# Editing a nanobody against small ribosomal subunit protein bS6

The target was small ribosomal subunit protein bS6 from the Patescibacteria group.

Target sequence: MRKYRLILVLKSDIKKEEKQKLLDDVKKWAGKISEEKVEEIGEKKFAYTIKHEKKGDYVMIRFSSERVEGDLEKRILMQNSVLRHLLIRD

Starting nanobody, numbered sequentially along the chain: QVQLVESGGGLVQAGGSLRLSCAVSGRTFSRYHIGWFRQAPGKEREFVAGIISRGGETYVADSAKGRFTISRDNAKNSVYLQMDSLKPEDTALYYCAAIQTYGLIDEPLWQFSNYWGQGTQVTVSS

Predicted complex (target, then binder):
Amino acid sequence: MRKYRLILVLKSDIKKEEKQKLLDDVKKWAGKISEEKVEEIGEKKFAYTIKHEKKGDYVMIRFSSERVEGDLEKRILMQNSVLRHLLIRD
Amino acid sequence: QVQLVESGGGLVQAGGSLRLSCAVSGRTFSRYHIGWFRQAPGKEREFVAGIISRGGETYVADSAKGRFTISRDNAKNSVYLQMDSLKPEDTALYYCAAIQTYGLIDEPLWQFSNYWGQGTQVTVSS
């Protein structure tokens, strides 16, 4: 079992229901995971401006897994509400 | 594991230049995005510049744009921060950080890195 941190930077205007559905989908796309915990980090301004966005809503999902599904990040990249993501294996 | 060691800090007059180095241990250097951060006393750590793995794309914070340049030398497992036109407000402890990830990374995400150096002090006198 390995511990992971998945950080998502979401559009700051994402609707609450859309955000919850996205988080549920991401946990599902990760495959067999355990000990998952969602940490709301909150809205943060970017240190540099790229592509018209100056801020985002940061969320971290901590979880344990033997092997994260290989298409997790590809599916995240398809989500219009996700500005950036980072998957870290601790 | 990866270890990062910063060097090149020191005392310099306003308008002067310094070159910081970040030496990264091991064969995994080419897999890491490397970022420079700084922290002045009583302030939060802030992003300065970053360089992504392999392709070498760079990002520079607005406060340093036009003055600081980041580069990497894969043969020496090192990343450099060239700091020109230094100002007293650039005074801080400068850290490098390493992160391995799939996909693109920008400034908001380097702060979540597992690997940080101990820092090198830069002091800019007026």

All structures and effects on binding described here were predicted by computation, and none was measured.

## Round 1. N114W

With N114W in the nanobody's CDR3, predicted affinity fell. The edit exchanged a small polar amide for a bulky aromatic ring. Neither version adopted a reliable pose on the target, so no contact could explain the loss, and the starting design remained the incumbent.

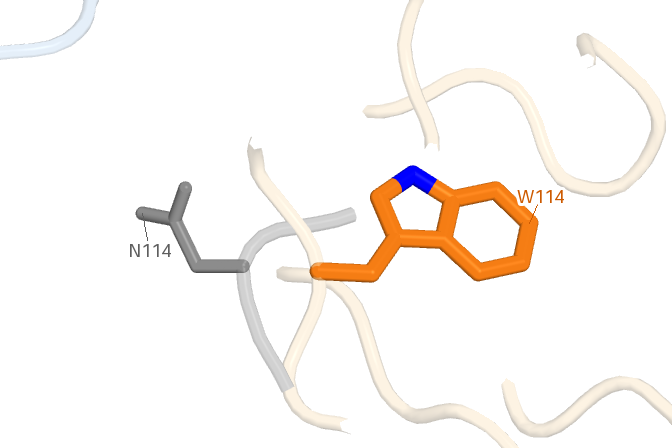
N114W, with the old binder laid onto the new pose and no target residue near enough to draw; close-ups show old side chains in gray, new ones in orange and target residues in blue. Throughout, dashed lines are the polar contacts of just the one model drawn; only those that persist from model to model count as bonds in the text.

## Round 2. I99V, L109Q and N114I

The CDR3 edits I99V, L109Q and N114I together underperformed in silico. They shortened one hydrophobic side chain, made another polar and replaced an amide with a branched hydrocarbon. The pose was still uncertain, and the loss could not be assigned to any one edit. All were discarded.

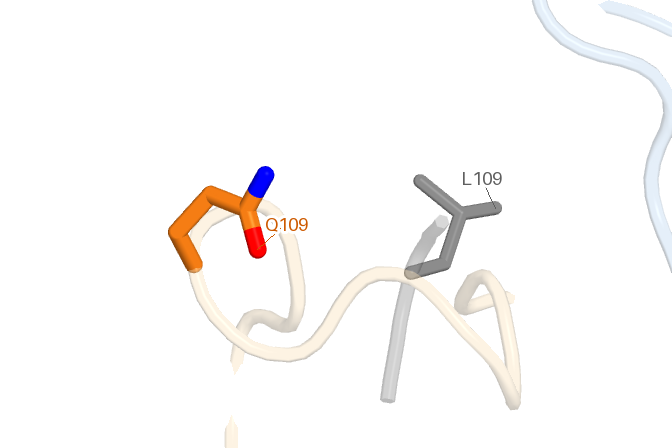
L109Q, with the old binder laid onto the new pose and no target residue close enough to draw.

## Round 3. Y102N

Y102N left predicted affinity about the same. Trading this CDR3 aromatic ring for a small amide did not settle the nanobody's placement, and the incumbent kept Tyr102.

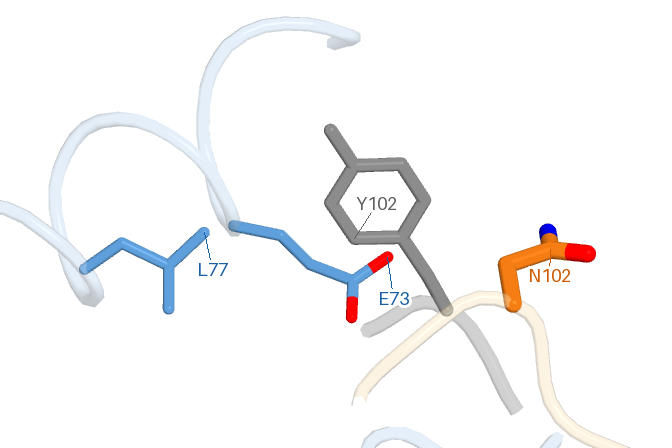
Y102N, shown with target Glu73 and Leu77.

## Round 4. T101R, P108S and L109I

Combining T101R, P108S and L109I was predicted to diminish binding. CDR3 gained a positive charge, lost a proline's backbone constraint and had the branching of a hydrophobic side chain moved. With no dependable pose before or after, the cause was unclear, and the set was dropped.

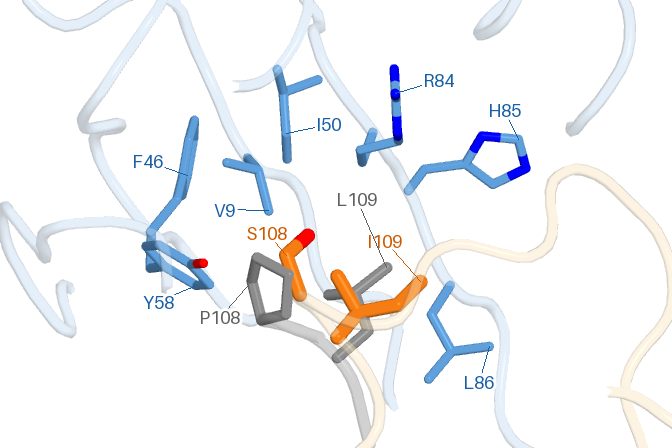
L109I and P108S, shown with target Val9, Phe46, Ile50, Tyr58, Arg84, His85 and Leu86.

## Round 5. S113L

S113L made little difference in silico. A larger, hydrophobic side chain in place of this CDR3 hydroxyl left the binding mode unresolved, and the edit was not kept.

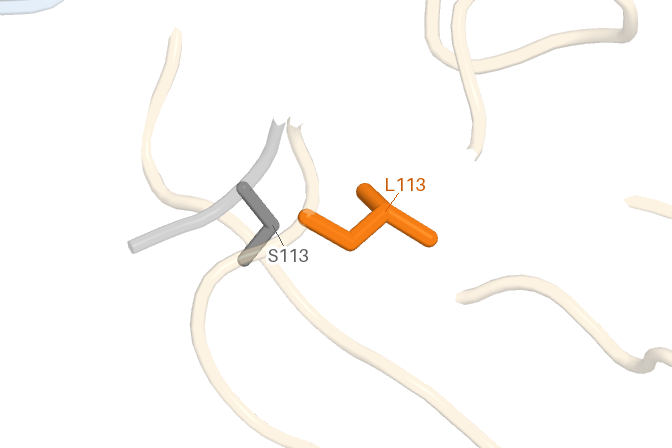
S113L, with no target residue close enough to draw.

## Round 6. Y102H

After Y102H, predicted affinity was essentially unchanged. Like asparagine before it, the smaller, more polar histidine ring produced no trustworthy pose. The unedited nanobody, still the incumbent, appeared fairly indifferent to these exchanges.

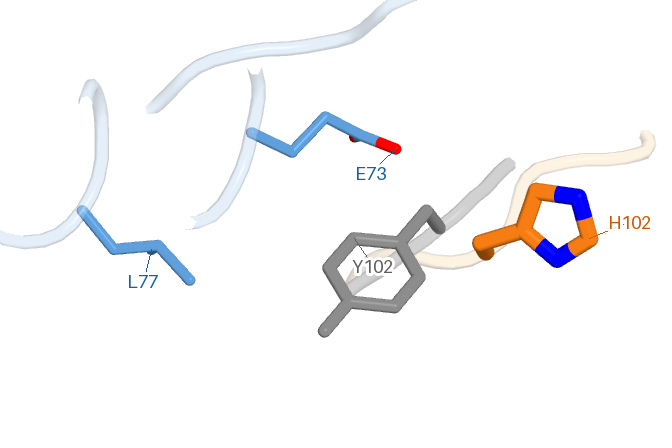
Y102H, shown with target Glu73 and Leu77.

## Round 7. S113E

S113E was predicted to diminish binding. Since leucine had been tolerated here, the negative charge was a more plausible cause than size, although the uncertain pose offered no contacts to confirm this. Ser113 stayed.

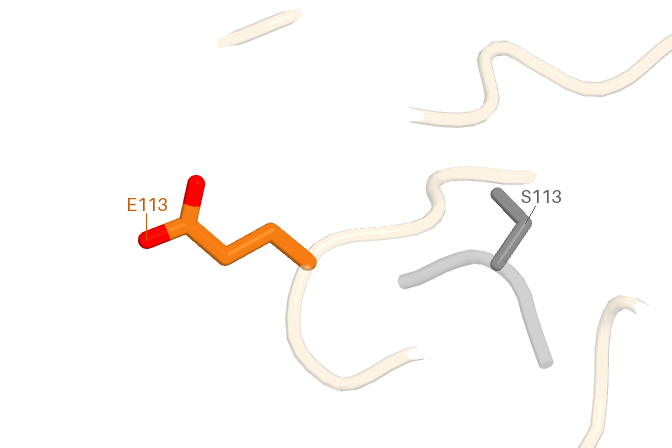
S113E, with the old binder laid onto the new pose and no target residue close enough to draw.

## Round 8. D106Q

With D106Q in CDR3, predicted affinity rose. The incumbent had lacked a reliable pose, whereas the edited nanobody took up a defined one, in which Gln106 formed a hydrogen bond to His85 in a target strand. Glutamine is neutral, reaches farther than aspartate and can both donate and accept hydrogen bonds. It may therefore have met this surface without the cost of stripping water from a charge. The D106Q design became the incumbent.

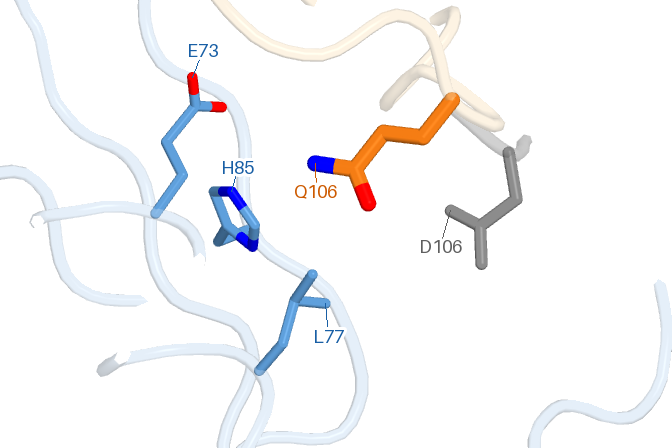
D106Q, with the old binder laid onto the new pose, shown with target Glu73, Leu77 and His85.

## Round 9. P108D

P108D underperformed the new incumbent in silico. The backbone of Pro108 in CDR3 had been hydrogen-bonded to target Arg84, and Asp108 bonded to target Tyr58 instead. Nearby, binder Ile105 gained packing against target Leu86, while Gln106 both packed against Arg84 and hydrogen-bonded to it.

Outside CDR3, however, binder Phe47 and Asp62 lost their hold on target Ala47, and binder Tyr59 left target Tyr48. The gains along the strands apparently did not make up for releasing this target loop, and the edit was set aside.

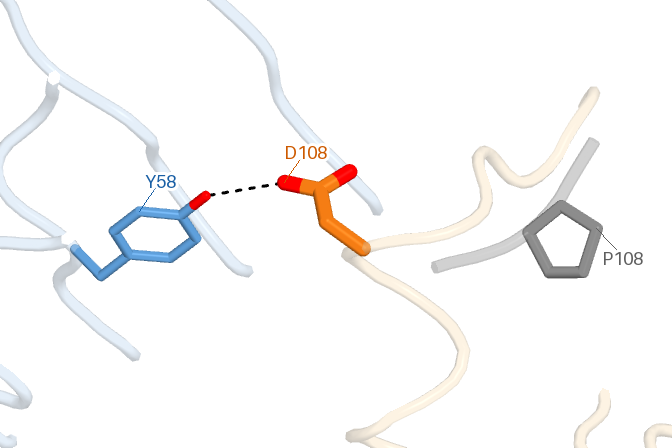
P108D, with the old binder laid onto the new pose, shown with target Tyr58.

## Round 10. Y59G

When Y59G was introduced in CDR2, predicted affinity fell sharply. Binder Tyr59 had rested against Tyr48 in the target loop. Glycine removed the ring altogether, and the nanobody no longer had a dependable pose. This suggested that the aromatic contact helped anchor the incumbent, though glycine's flexibility could also have unsettled the binder itself. Tyr59 was retained.

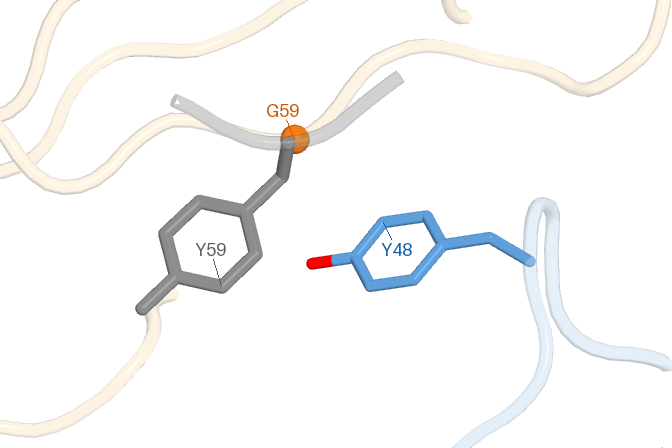
Y59G, shown with target Tyr48.

## Round 11. H33S

The CDR1 edit H33S was predicted to diminish binding. Neither histidine nor serine touched the target consistently, so the interface contacts did not explain the result. The incumbent kept His33.

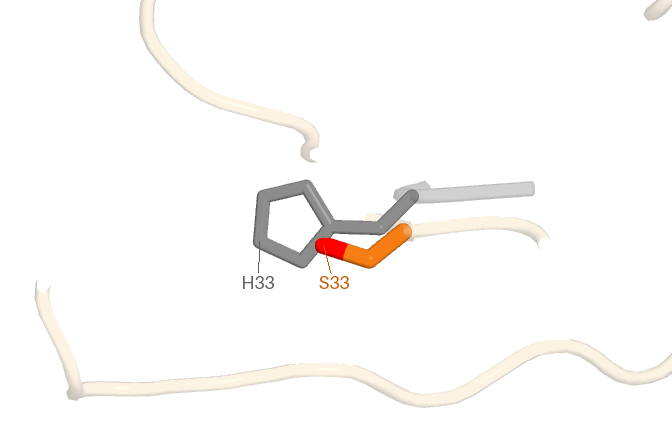
H33S, with no target residue close enough to draw.

## Round 12. T101M

T101M underperformed in silico. Both Thr101 and Met101 in CDR3 packed against target Leu86, so the longer side chain found no new partner. Threonine's compact, branched shape and its hydroxyl may have suited this position beside a target strand better than flexible methionine did. The edit was discarded.

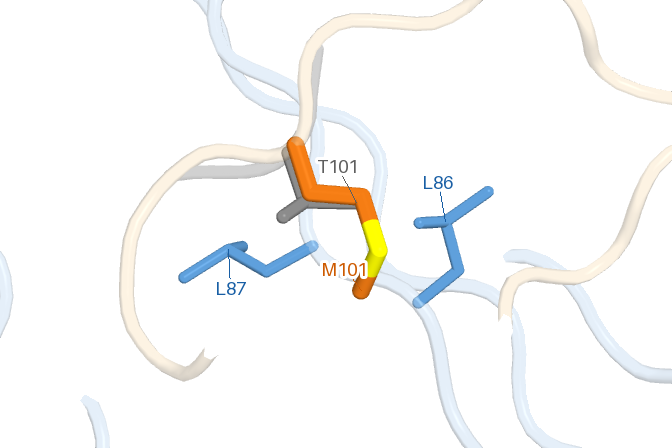
T101M, shown with target Leu86 and Leu87.

## Round 13. P108D, S113A and N114P

Applied together in CDR3, P108D, S113A and N114P were predicted to boost binding. Position 108 exchanged its backbone hydrogen bond to target Arg84 for a salt bridge with that residue and a hydrogen bond to target Tyr58. Ala113 grazed target Arg5, where serine had made no lasting contact. Asn114 had only brushed target Arg5, Ile88 and Asp90, whereas Pro114 packed against Ile88 and Asp90.

The pose also shifted. Binder Gln100 formed a backbone-to-backbone hydrogen bond with target Arg89, and Ile105 met target Leu86, although binder Arg31 came close to the like-charged Arg89. Binder Phe47 left target Ala47 and Tyr48, and Tyr59 also left Tyr48.

Because P108D alone had lowered predicted affinity, the benefit evidently depended on one or both of the other edits. Proline's rigid ring could have steadied the loop against Ile88, but its contribution was not isolated. All three edits passed into the new incumbent.

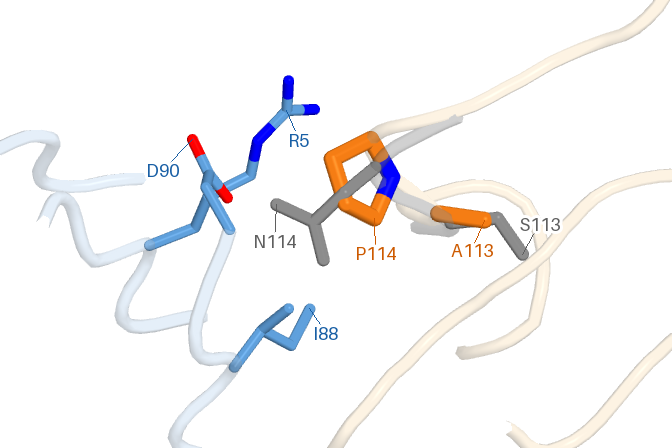
N114P and S113A, with the old binder laid onto the new pose, shown with target Arg5, Ile88 and Asp90.

## Round 14. Q106D

On reverting position 106 with Q106D, predicted affinity fell. Gln106 had by then been packing against target Arg84. Asp106 formed a salt bridge with Arg84 and a hydrogen bond to target Tyr48, but binder Phe112 lost its backbone hydrogen bond to target Arg5.

Glutamine had thus outperformed aspartate in silico in both backgrounds. A salt bridge need not repay the cost of desolvating its charges, and the shorter side chain may also have seated the loop less well. Gln106 was kept.

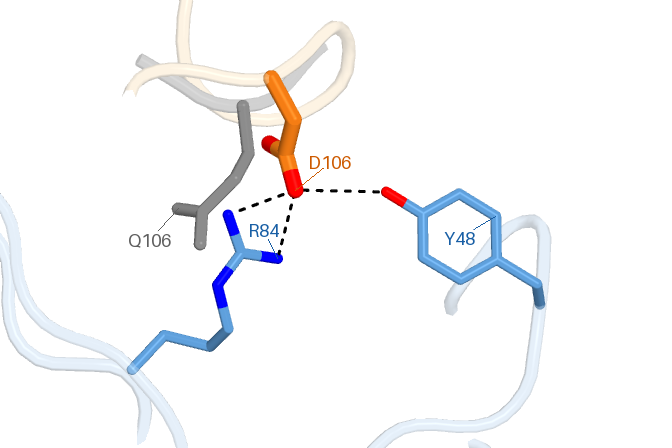
Q106D, shown with target Tyr48 and Arg84.

## Round 15. G103S

G103S in CDR3 was predicted to boost binding greatly. Gly103 had made no persistent contact. Ser103 packed against target Leu86 and formed hydrogen bonds to Glu73, in a target helix, and to the backbone of target Leu87. Binder Thr101 also gained a hydrogen bond to that backbone, while Tyr102 gave up its own backbone bond to Leu87 and its packing against target Tyr4 and Leu87.

A small hydroxyl side chain seemed well suited to linking the helix carboxylate with the neighboring strand, and replacing glycine may also have stiffened the loop. This design became the incumbent.

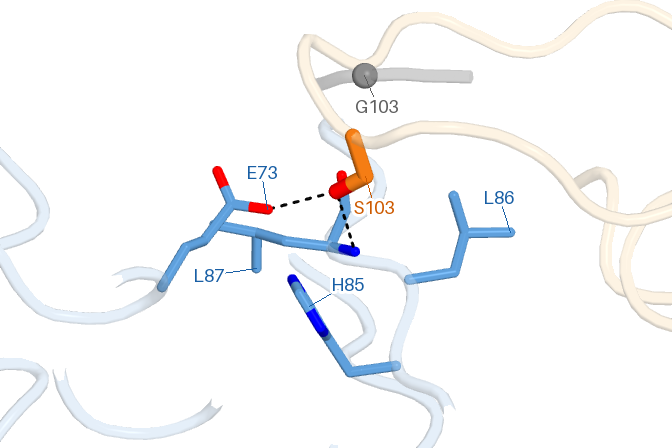
G103S, shown with target Glu73, His85, Leu86 and Leu87.

## Round 16. A113G

The A113G variant underperformed by a wide margin in silico. Ala113 had touched target Arg5 only lightly, and Gly113 made no regular contact. Farther away, binder Gln100 stopped packing against target Arg89 and Tyr115 left target Asp90. Even relieving the closeness of binder Arg31 to Arg89 did not compensate. So large a loss from a methyl group suggested that glycine had loosened the end of CDR3. Ala113 was retained.

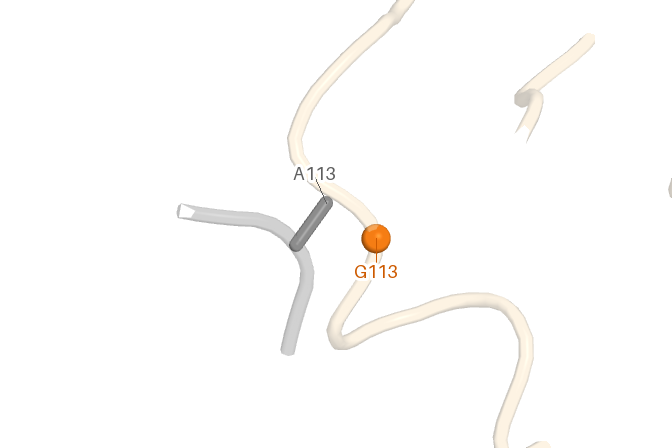
A113G, with no target residue close enough to draw.

## The resulting design

The best design overall was the incumbent from round 15, which carried G103S, D106Q, P108D, S113A and N114P. It far outperformed the starting nanobody in silico, and its interface was predicted with confidence.

Final sequence: QVQLVESGGGLVQAGGSLRLSCAVSGRTFSRYHIGWFRQAPGKEREFVAGIISRGGETYVADSAKGRFTISRDNAKNSVYLQMDSLKPEDTALYYCAAIQTYSLIQEDLWQFAPYWGQGTQVTVSS

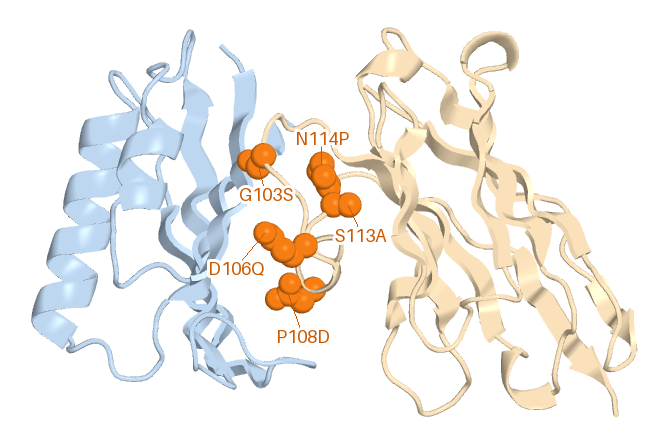
The final complex, with the target in pale blue, the binder in pale orange and side chains that differ from the start as orange spheres.

## What the predictions favored against bS6

The predictions favored a CDR3 laid across the target's strands, with hydrophobic side chains covering them. Binder Phe112 packed against target Ile7, Ile41, Tyr58 and Met60, and Leu109 against Tyr58, Arg84 and Leu86. Ile105 also covered Leu86, Ile99 and Pro114 met Ile88, and Pro114 and Tyr115 rested on Asp90. Several of these residues were never varied alone, so their roles were inferred from the model.

Polar contacts appeared to hold the loop in register. The clearest preference was for a small hydroxyl at binder position 103, reaching target Glu73 and the Leu87 backbone. Threonine was preferred to methionine at 101, and neutral glutamine to aspartate at 106, beside target Arg84. The backbones of binder Gln100 and Phe112 bonded to target Arg89 and Arg5, respectively. Asp108 bonded to target Tyr58, but was favored only in company with Ala113 and Pro114, and its salt bridge was absent from the final model.

The predictions argued against glycine at binder positions 103 and 113. In earlier backgrounds they also disfavored glycine at 59, serine at 33, glutamate at 113 and tryptophan at 114. Above all, they cautioned against accepting a new hydrogen bond or salt bridge without checking which contacts it displaced elsewhere.